# Side-chain requirements of a minibinder against a Cytophagales thioesterase superfamily protein

## The starting design

The starting design was a helical minibinder of 67 residues, set with its first and fourth helices against a thioesterase superfamily protein from Cytophagales. All structures and binding effects described here were computed, and none was measured.

Target sequence: MFSYNAEKVYPKVTESRVVIRFQDCDPLRHLNNAKYFDYFFNAREDQVPKLYGVEMIDMIQKYQAAWVVYNHTISYVRPARVGEWVRIHSRILWYNAHTVVLEYFMTDDSGKELKTVLWTTMRYVTLKEGKTTEHTGEVADFLKATSLQLDIANMQISDRVKVLKQALLAEKP

Starting binder sequence: SEHIKQQVKKHARMFAVFYGRRREIDLAEDVERAVARGATKEELRAVLERHRRSVPKIVDILLRVLD

Backbone model:
């Protein structure tokens, strides 16, 4: 179970590397547009337990509630190619009492070339009835500790693409 | 009642997809077969209980949905 420590500064971004598999690509040798979701979700699912020492199943068990996706917005900037190593990042962009917005993005292996940005919006719902419920306890603590909490009300994914492109070019090994 | 059994079936499959291990898959398949043959809540509870040792957290979650 997640245990909030007020003295700790929690990382708010995950990062990992993965190779683009031949079987996931279209005849042009580009990662199939639908397959980006699997790459993003697998990366975050692998990294969150390692980074925060948390298992989502423990929160689901305790609260009998889980996040369900109700919206994706994706922007394809440059294709990922067969056999290419890519870097995948994720973060909680914003949350409120019952909603979470995740941002994922993929770059080339150098970290300089933005490939794709994904926004995923999730709602917190009870398992029994599928009704909206509020984040409480350890779930609320996790969101507070790990969210960037950007003001997204007037932000479009295209704004983030521009910001990320500039930020990635400014960062050097 | 049928809604609750369908919710248990849905969540069992979700855990099998998420974890991808033989134990979660076996539970999901047993639940799906039981629901397909018209199992009562008591029969479905018994199916879940058979898997308690292998996937105790998932079984606890699903029993609480069923109840």
């Amino acid at each position: 179970m997640f245990s909030y420590n007020a003295e700790k500064v929690y990382p708010k971004v995950t990062e990992s590397r993965v190779v683009i598999r031949f079987q996931d690509c279209d005849p042009l040798r580009h990662l199939n547009n639908a397959k980006y979701f699997d790459y993003f979700f697998n990366a975050r699912e692998d990294q969150v337990p390692k980074l925060y020492g948390v298992e989502m199943i423990d929160m689901i068990q305790k609260y009998q509630a889980a996040w369900v996706v109700y919206n994706h917005t994706i922007s394809y900037v440059r294709p990922a190619r067969v056999g290419e190593w890519v870097r995948i990042h994720s973060r909680i962009l914003w949350y409120n009492a019952h909603t979470v917005v995740l941002e994922y993005f993929m770059t080339d292996d150098s970290g300089k070339e933005l490939k794709t940005v994904l926004w995923t919006t999730m709602r917190y719902v009870t398992l029994k009835e599928g009704k909206t419920t509020e984040h409480t306890g350890e779930v609320a603590d996790f969101l507070k500790a790990t969210s960037l909490q950007l003001d997204i009300a007037n932000m479009q994914i295209s704004d983030r693409v521009k910001v990320l492109k500039q930020a990635l070019l400014a960062e050097k090994p | 009642s049928e809604h609750i059994k369908q919710q248990v079936k849905k969540h069992a499959r979700m855990f099998a997809v998420f974890y991808g291990r033989r134990r979660e898959i076996d539970l999901a398949e047993d639940v799906e077969r039981a629901v397909a043959r018209g199992a009562t809540k008591e029969e479905l509870r018994a199916v879940l209980e058979r898997h308690r040792r292998s996937v105790p957290k998932i079984v606890d979650i699903l029993l609480r949905v069923l109840d």

Binder F15, Y19, I58 and I61 gathered around a hydrophobic patch formed by I57 and I60 on a target helix. Binder K57, D60 and R64 met the polar residues beside it, target D58, Q61 and Q64. Binder I4, Q7, H11, V65 and D67 lay against the target loop carrying L127 and K128, while binder F18 reached target E45. Each mutant was made from, and compared with, the best design at that point, termed the current lead.

## Helix 4 and the region of target E45

R64Q replaced a helix 4 arginine that hydrogen-bonded to the backbone of target Q61 and rested against target Q64. The mutant was predicted to lose affinity. The glutamine packed against and hydrogen-bonded to target Q64, but the backbone bond was gone, as were the contacts of binder K57 and D60 with target Q61. The arginine's reach may have helped to seat this stretch of helix.

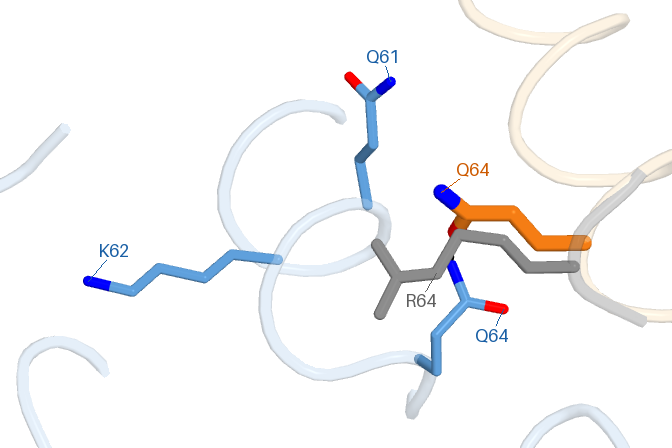
R64Q beside target Q61, K62 and Q64, with the old side chain in gray, the new one in orange and target residues in blue. The close-ups each come from a single predicted structure, whose polar contacts are dashed; the text follows the consensus of the predictions, so the two can differ.

I61L altered a binder residue packed against target I57, I60 and Q61. Predicted affinity was greatly reduced. No reliable binding mode emerged, so new contacts could not be assigned. Leucine matches isoleucine in size but branches farther from the backbone, suggesting that shape mattered here as well as hydrophobicity.

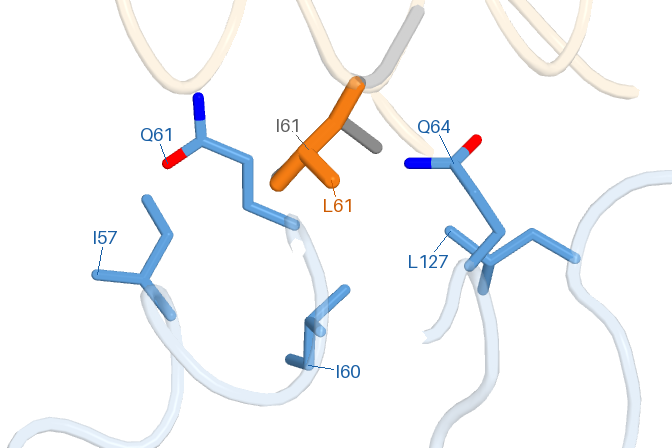
I61L, overlaid on the earlier design's pose, with target I57, I60, Q61, Q64 and L127.

F18W+R64N changed both the helix 1 phenylalanine lying against target E45 and the arginine that engaged target Q61 and Q64. One would expect this mutant to bind more weakly than the current lead. The tryptophan packed on target M56 and I60 instead of E45, while the asparagine kept only the packing against target Q64. The missing backbone bond recalled R64Q, although the two mutations' effects could not be separated.

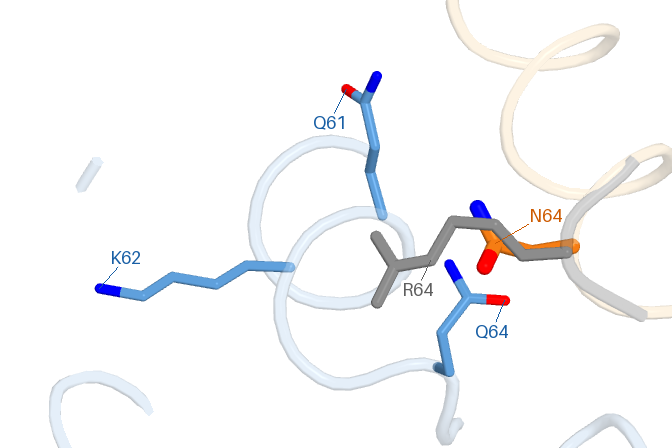
R64N near target Q61, K62 and Q64.

F18R substituted the same phenylalanine alone, again at the contact with target E45. The mutant probably bound better, according to the modelling, and became the current lead. The arginine formed a salt bridge with E45, whose carboxylate was presumably better served by a positive charge than by an aromatic ring.

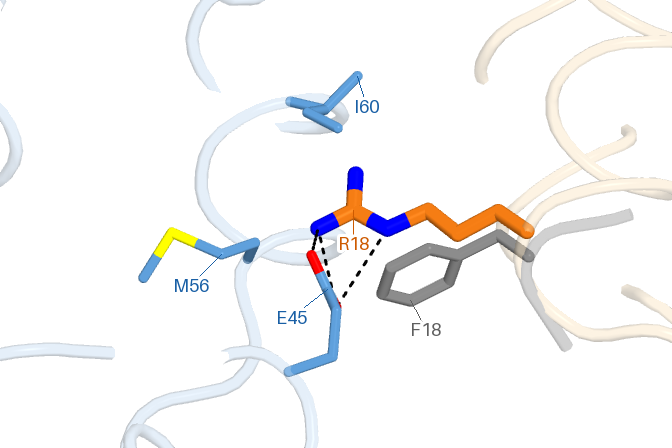
F18R with target E45, M56 and I60.

## The target helix and its margins

K57R exchanged a helix 4 lysine that lay along target I57 and Q61 and formed a salt bridge with target D58. The mutant was predicted to lose much affinity. The complex could not be modelled with confidence. Since the charge was retained, the broader guanidinium group may have fitted poorly where the slender lysine had lain.

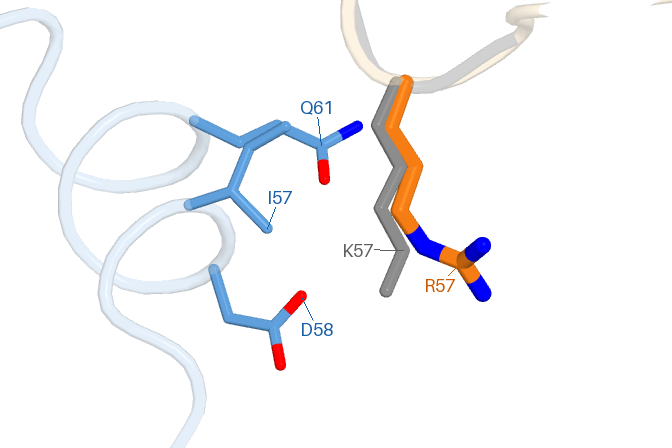
K57R, overlaid on the earlier design's pose, with target I57, D58 and Q61.

D60E lengthened the binder aspartate that hydrogen-bonded to target Q61. Computed affinity fell sharply. The glutamate only grazed Q61, and binder K57 also lost its packing against that residue. The extra methylene probably carried the carboxylate out of bonding position.

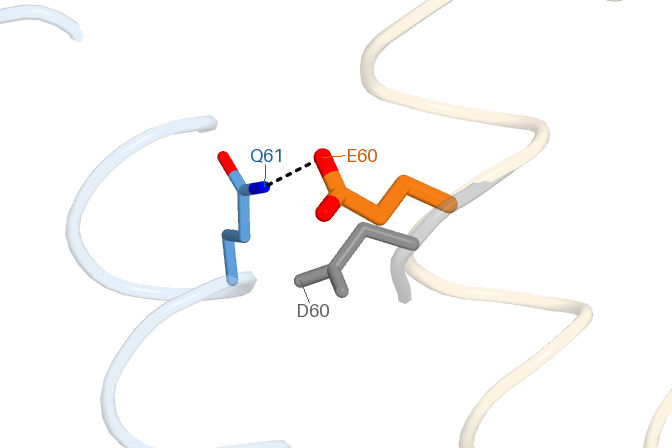
D60E beside target Q61.

Y19V replaced a helix 1 tyrosine resting on target I57. Weaker binding than that of the current lead was expected. The valine made no persistent contact with the target and was apparently too short to cover this edge of the hydrophobic patch.

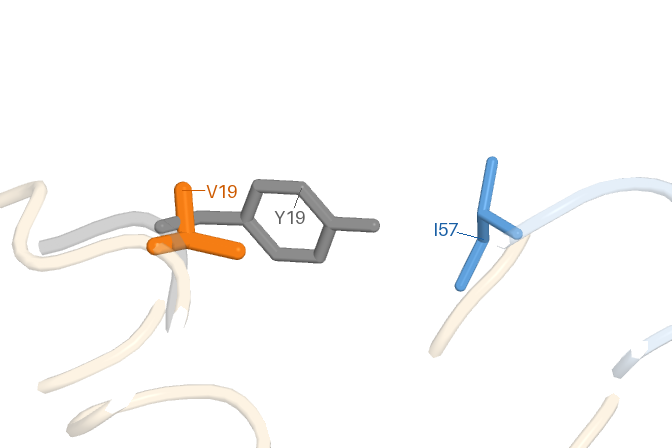
Y19V near target I57.

V65L enlarged the helix 4 valine that packed against target L127. By prediction, the mutant bound far worse. Its placement on the target was uncertain, but one possible explanation was that the space beside L127 could not take a longer side chain.

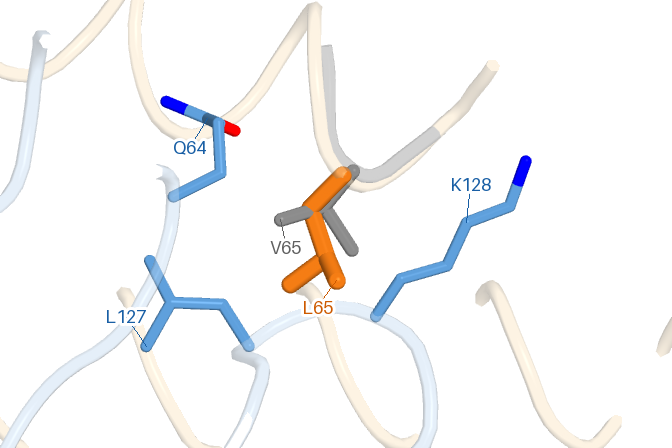
V65L, overlaid on the earlier design's pose, with target Q64, L127 and K128.

I61K introduced a charge in place of the binder isoleucine that contacted target I57, I60 and Q61. A large loss of affinity was predicted. No dependable pose was obtained. Burying an ammonium group among hydrophobic residues is costly, and lysine, like leucine, lacked the branching of isoleucine.

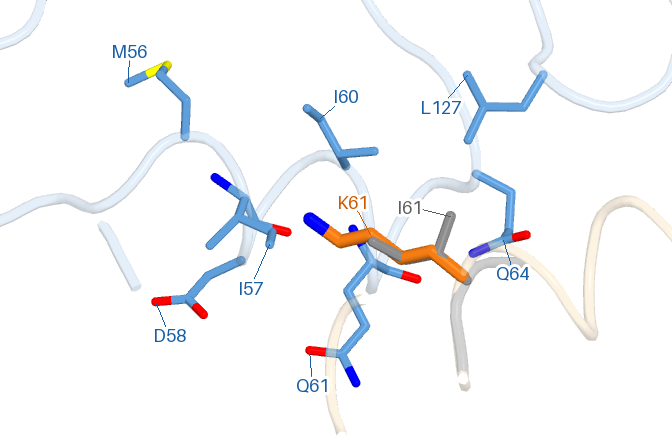
I61K, overlaid on the earlier design's pose, with target M56, I57, D58, I60, Q61, Q64 and L127.

K57W put an aromatic ring in place of the binder lysine that spanned target I57, D58 and Q61. Modelled affinity was severely reduced. The mutant had no well-defined position on the target. Tryptophan could not supply the salt bridge, and together with K57R this suggested a need for a side chain both narrow and positive.

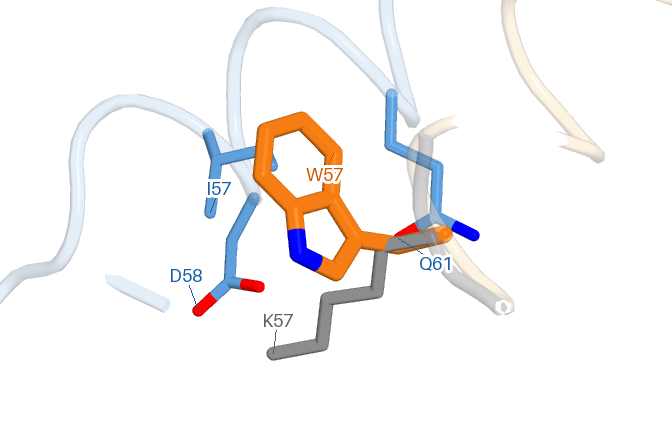
K57W, overlaid on the earlier design's pose, with target I57, D58 and Q61.

## The binder's C-terminus and the hydrophobic patch

D67W changed the binder's C-terminal residue, whose backbone hydrogen-bonded to target K128. One would expect this mutant to bind much more weakly than the current lead. No trustworthy complex resulted. A backbone bond does not require a particular side chain, so the added bulk or the loss of negative charge near the lysine may have been responsible.

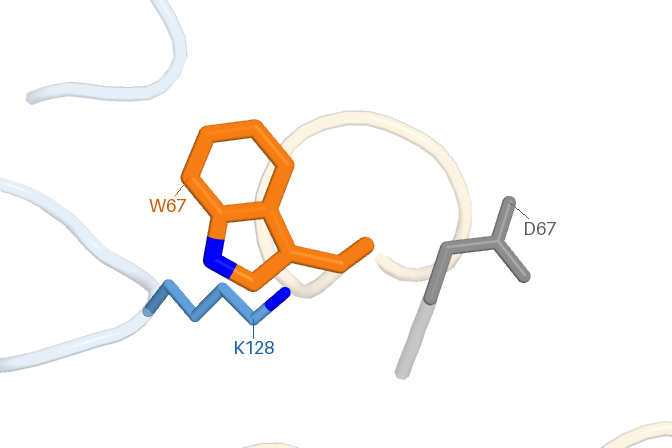
D67W, overlaid on the earlier design's pose, with target K128.

Y19W enlarged the binder's aromatic contact with target I57. The mutant probably bound about as well, by prediction, and the current lead was retained. The tryptophan reached both target I57 and I60, but binder I58 lost its contact with I57. Gain and loss may have cancelled, with either aromatic ring providing the reach that valine lacked.

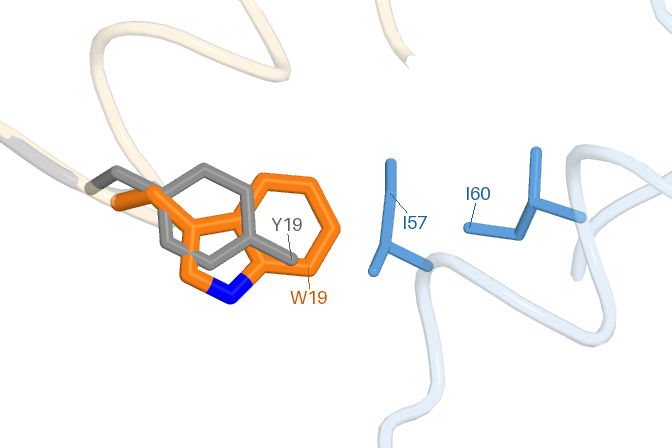
Y19W with target I57 and I60.

D67N converted the terminal aspartate, bonded through its backbone to target K128, into the corresponding amide. The mutant was predicted to lose a great deal of affinity. The backbone bond persisted, so the contacts did not explain the result. Both substitutions here removed a negative charge, pointing tentatively to a longer-range electrostatic contribution.

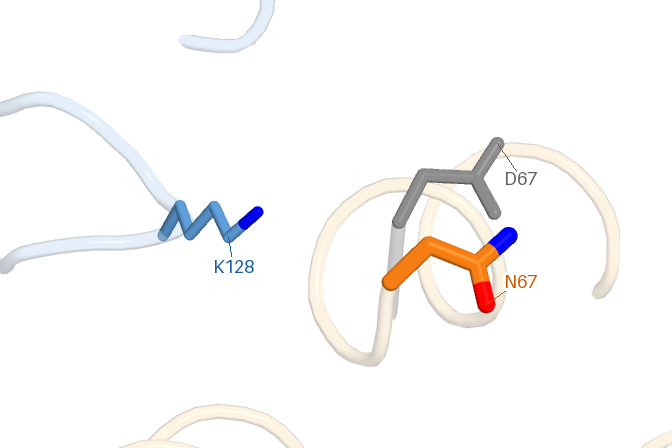
D67N beside target K128.

R18I replaced the binder arginine that had been carried forward, which was paired with target E45. Predicted affinity was reduced. The isoleucine scarcely reached E45 and could form no salt bridge, supporting the inference that this site favored a long, positive side chain.

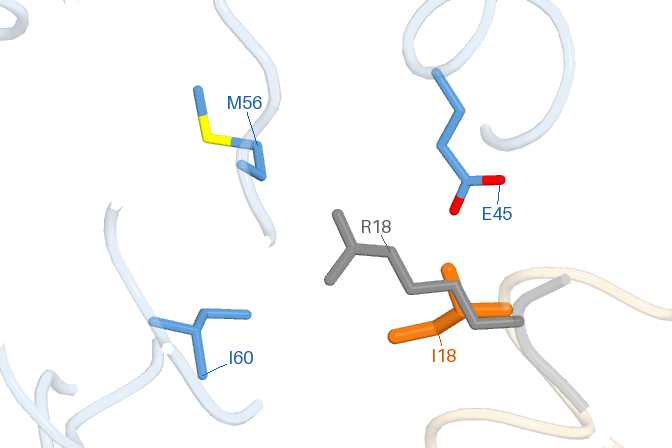
R18I with target E45, M56 and I60.

I61V shortened the binder isoleucine at target I57, I60 and Q61 by a methyl group. The mutant was expected to bind less tightly than the current lead. The valine still met target I60 and Q61 but not I57, from which binder Y19 and I58 also withdrew. The penalty was smaller than with leucine or lysine, suggesting that β-branching preserved the fit while isoleucine's extra carbon completed it.

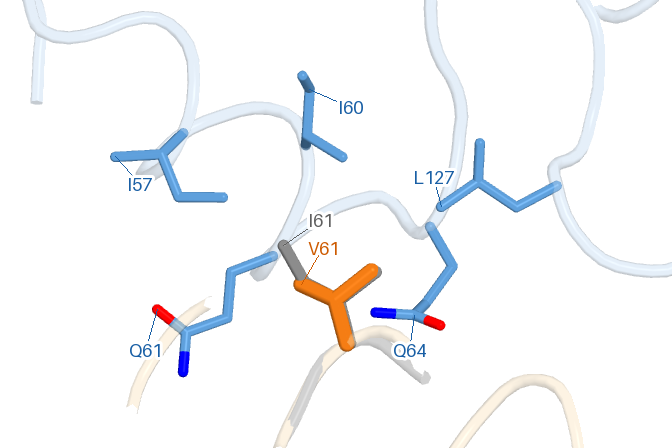
I61V with target I57, I60, Q61, Q64 and L127.

## Helix 1 at the target's strands and loop

H11W replaced a binder histidine that packed on target L127 and hydrogen-bonded to its backbone. The mutant probably bound better, as modelled, and became the current lead. The tryptophan kept both interactions and extended onto A66, V68 and V125 in the target's strands. The indole seemed to cover hydrophobic surface beyond the histidine's reach while still offering a ring NH as donor.

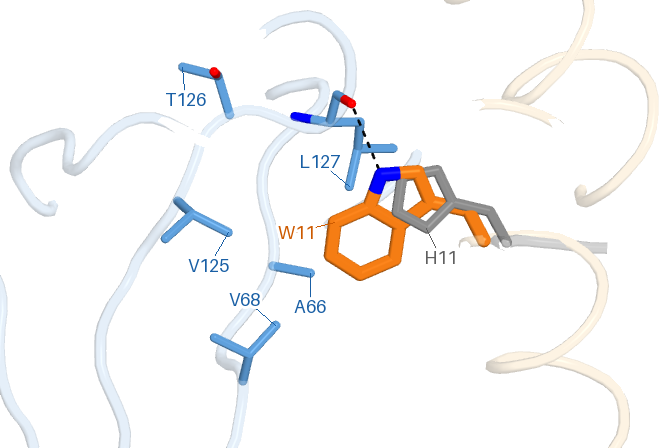
H11W with target A66, V68, V125, T126 and L127.

K10R+M14F changed two helix 1 residues, neither in lasting contact with the target. The mutant was predicted to gain affinity, and both mutations were carried forward. The arginine brushed target V68 and G130, and the phenylalanine lightly touched target I60, A66 and W67. Such faint contacts explained little, and neither mutation could be credited individually.

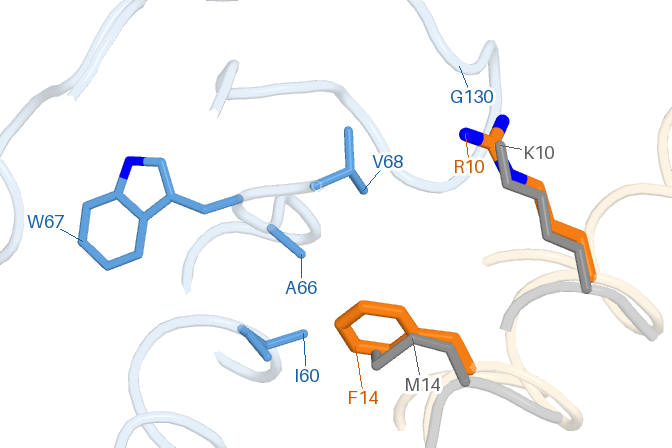
K10R+M14F with target I60, A66, W67, V68 and G130.

R10E reversed the charge of the new binder arginine at the fringe of target V68 and G130. Computed affinity declined. The glutamate had no stable target contact, although binder Y19 regained packing on target I57, which had lapsed in the current lead. A negative charge may have been unwelcome near the loop carrying target E129, but this did not establish that arginine surpassed the original lysine.

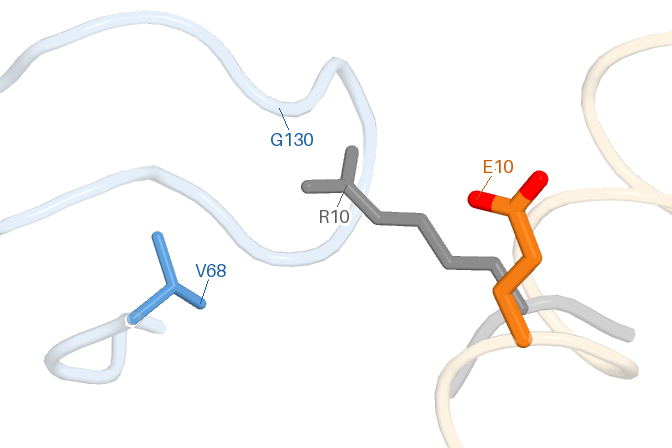
R10E near target V68 and G130.

Q7Y replaced the binder glutamine that hydrogen-bonded to the backbone of target L127. One would expect this mutant to bind more weakly than the current lead. The tyrosine packed on target K128 and E129 and bonded to the E129 backbone instead. Binder R18 also gained contact with target M56, and binder Y19 with target I57. The added contacts did not account for the decline, and the lost bond to L127 may have been worth more.

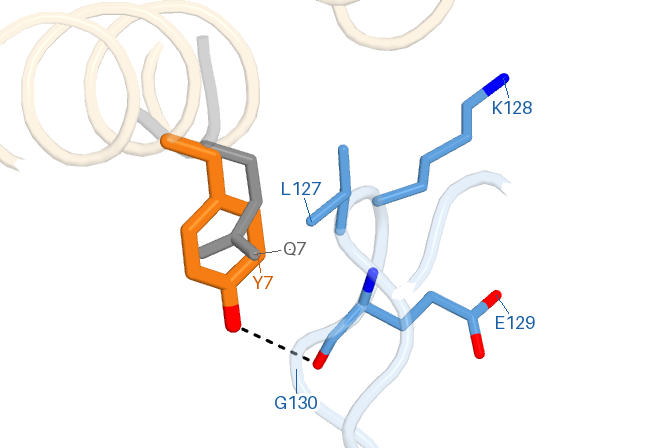
Q7Y with target L127, K128, E129 and G130.

## The final design and the requirements of the site

The best design overall carried K10R+H11W+M14F+F18R, all on helix 1. It was predicted to bind far better than the starting design, and its interface was modelled with confidence.

Final binder sequence: SEHIKQQVKRWARFFAVRYGRRREIDLAEDVERAVARGATKEELRAVLERHRRSVPKIVDILLRVLD

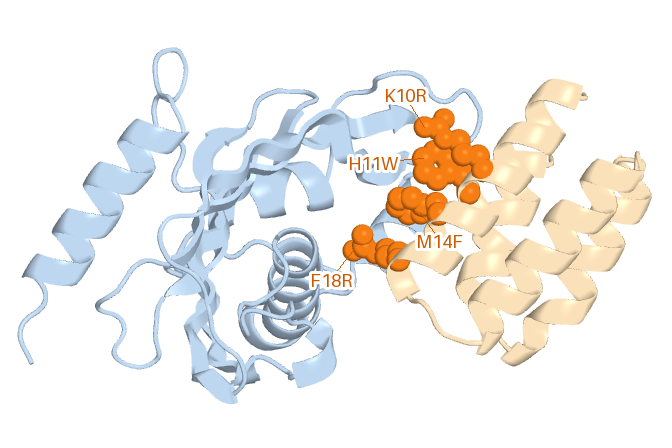
The final complex, with the target in pale blue, the binder in pale orange and the side chains differing from the start as orange spheres.

The predictions favored a closely fitted hydrophobic core over target I57 and I60, with isoleucine at binder position 61, flanked by F15 and I58, which were not varied. An aromatic residue was preferred at binder position 19, although its contact was not steady in the final design. Around this core, the favored binder residues were lysine at 57 for target D58, aspartate at 60 for target Q61, arginine at 64 for the backbone of Q61, and arginine at 18 for target E45.

At the target's strands and loop, the predictions favored tryptophan at binder position 11, which combined hydrophobic coverage with a bond to the backbone of target L127. They also favored glutamine at 7 for that backbone, a compact valine at 65 against L127, and aspartate at 67 near target K128. Binder R10 and F14 were supported as a pair.

The changes to avoid, on these predictions, were hydrophobic residues facing target E45, an acid at binder position 10, a small side chain at 19, a bulky ring at 7 and removal of the charge at 67. Helix 4 and the C-terminus were the least tolerant parts of the binder, where even the conservative K57R, D60E, I61L, V65L and D67N brought large predicted losses.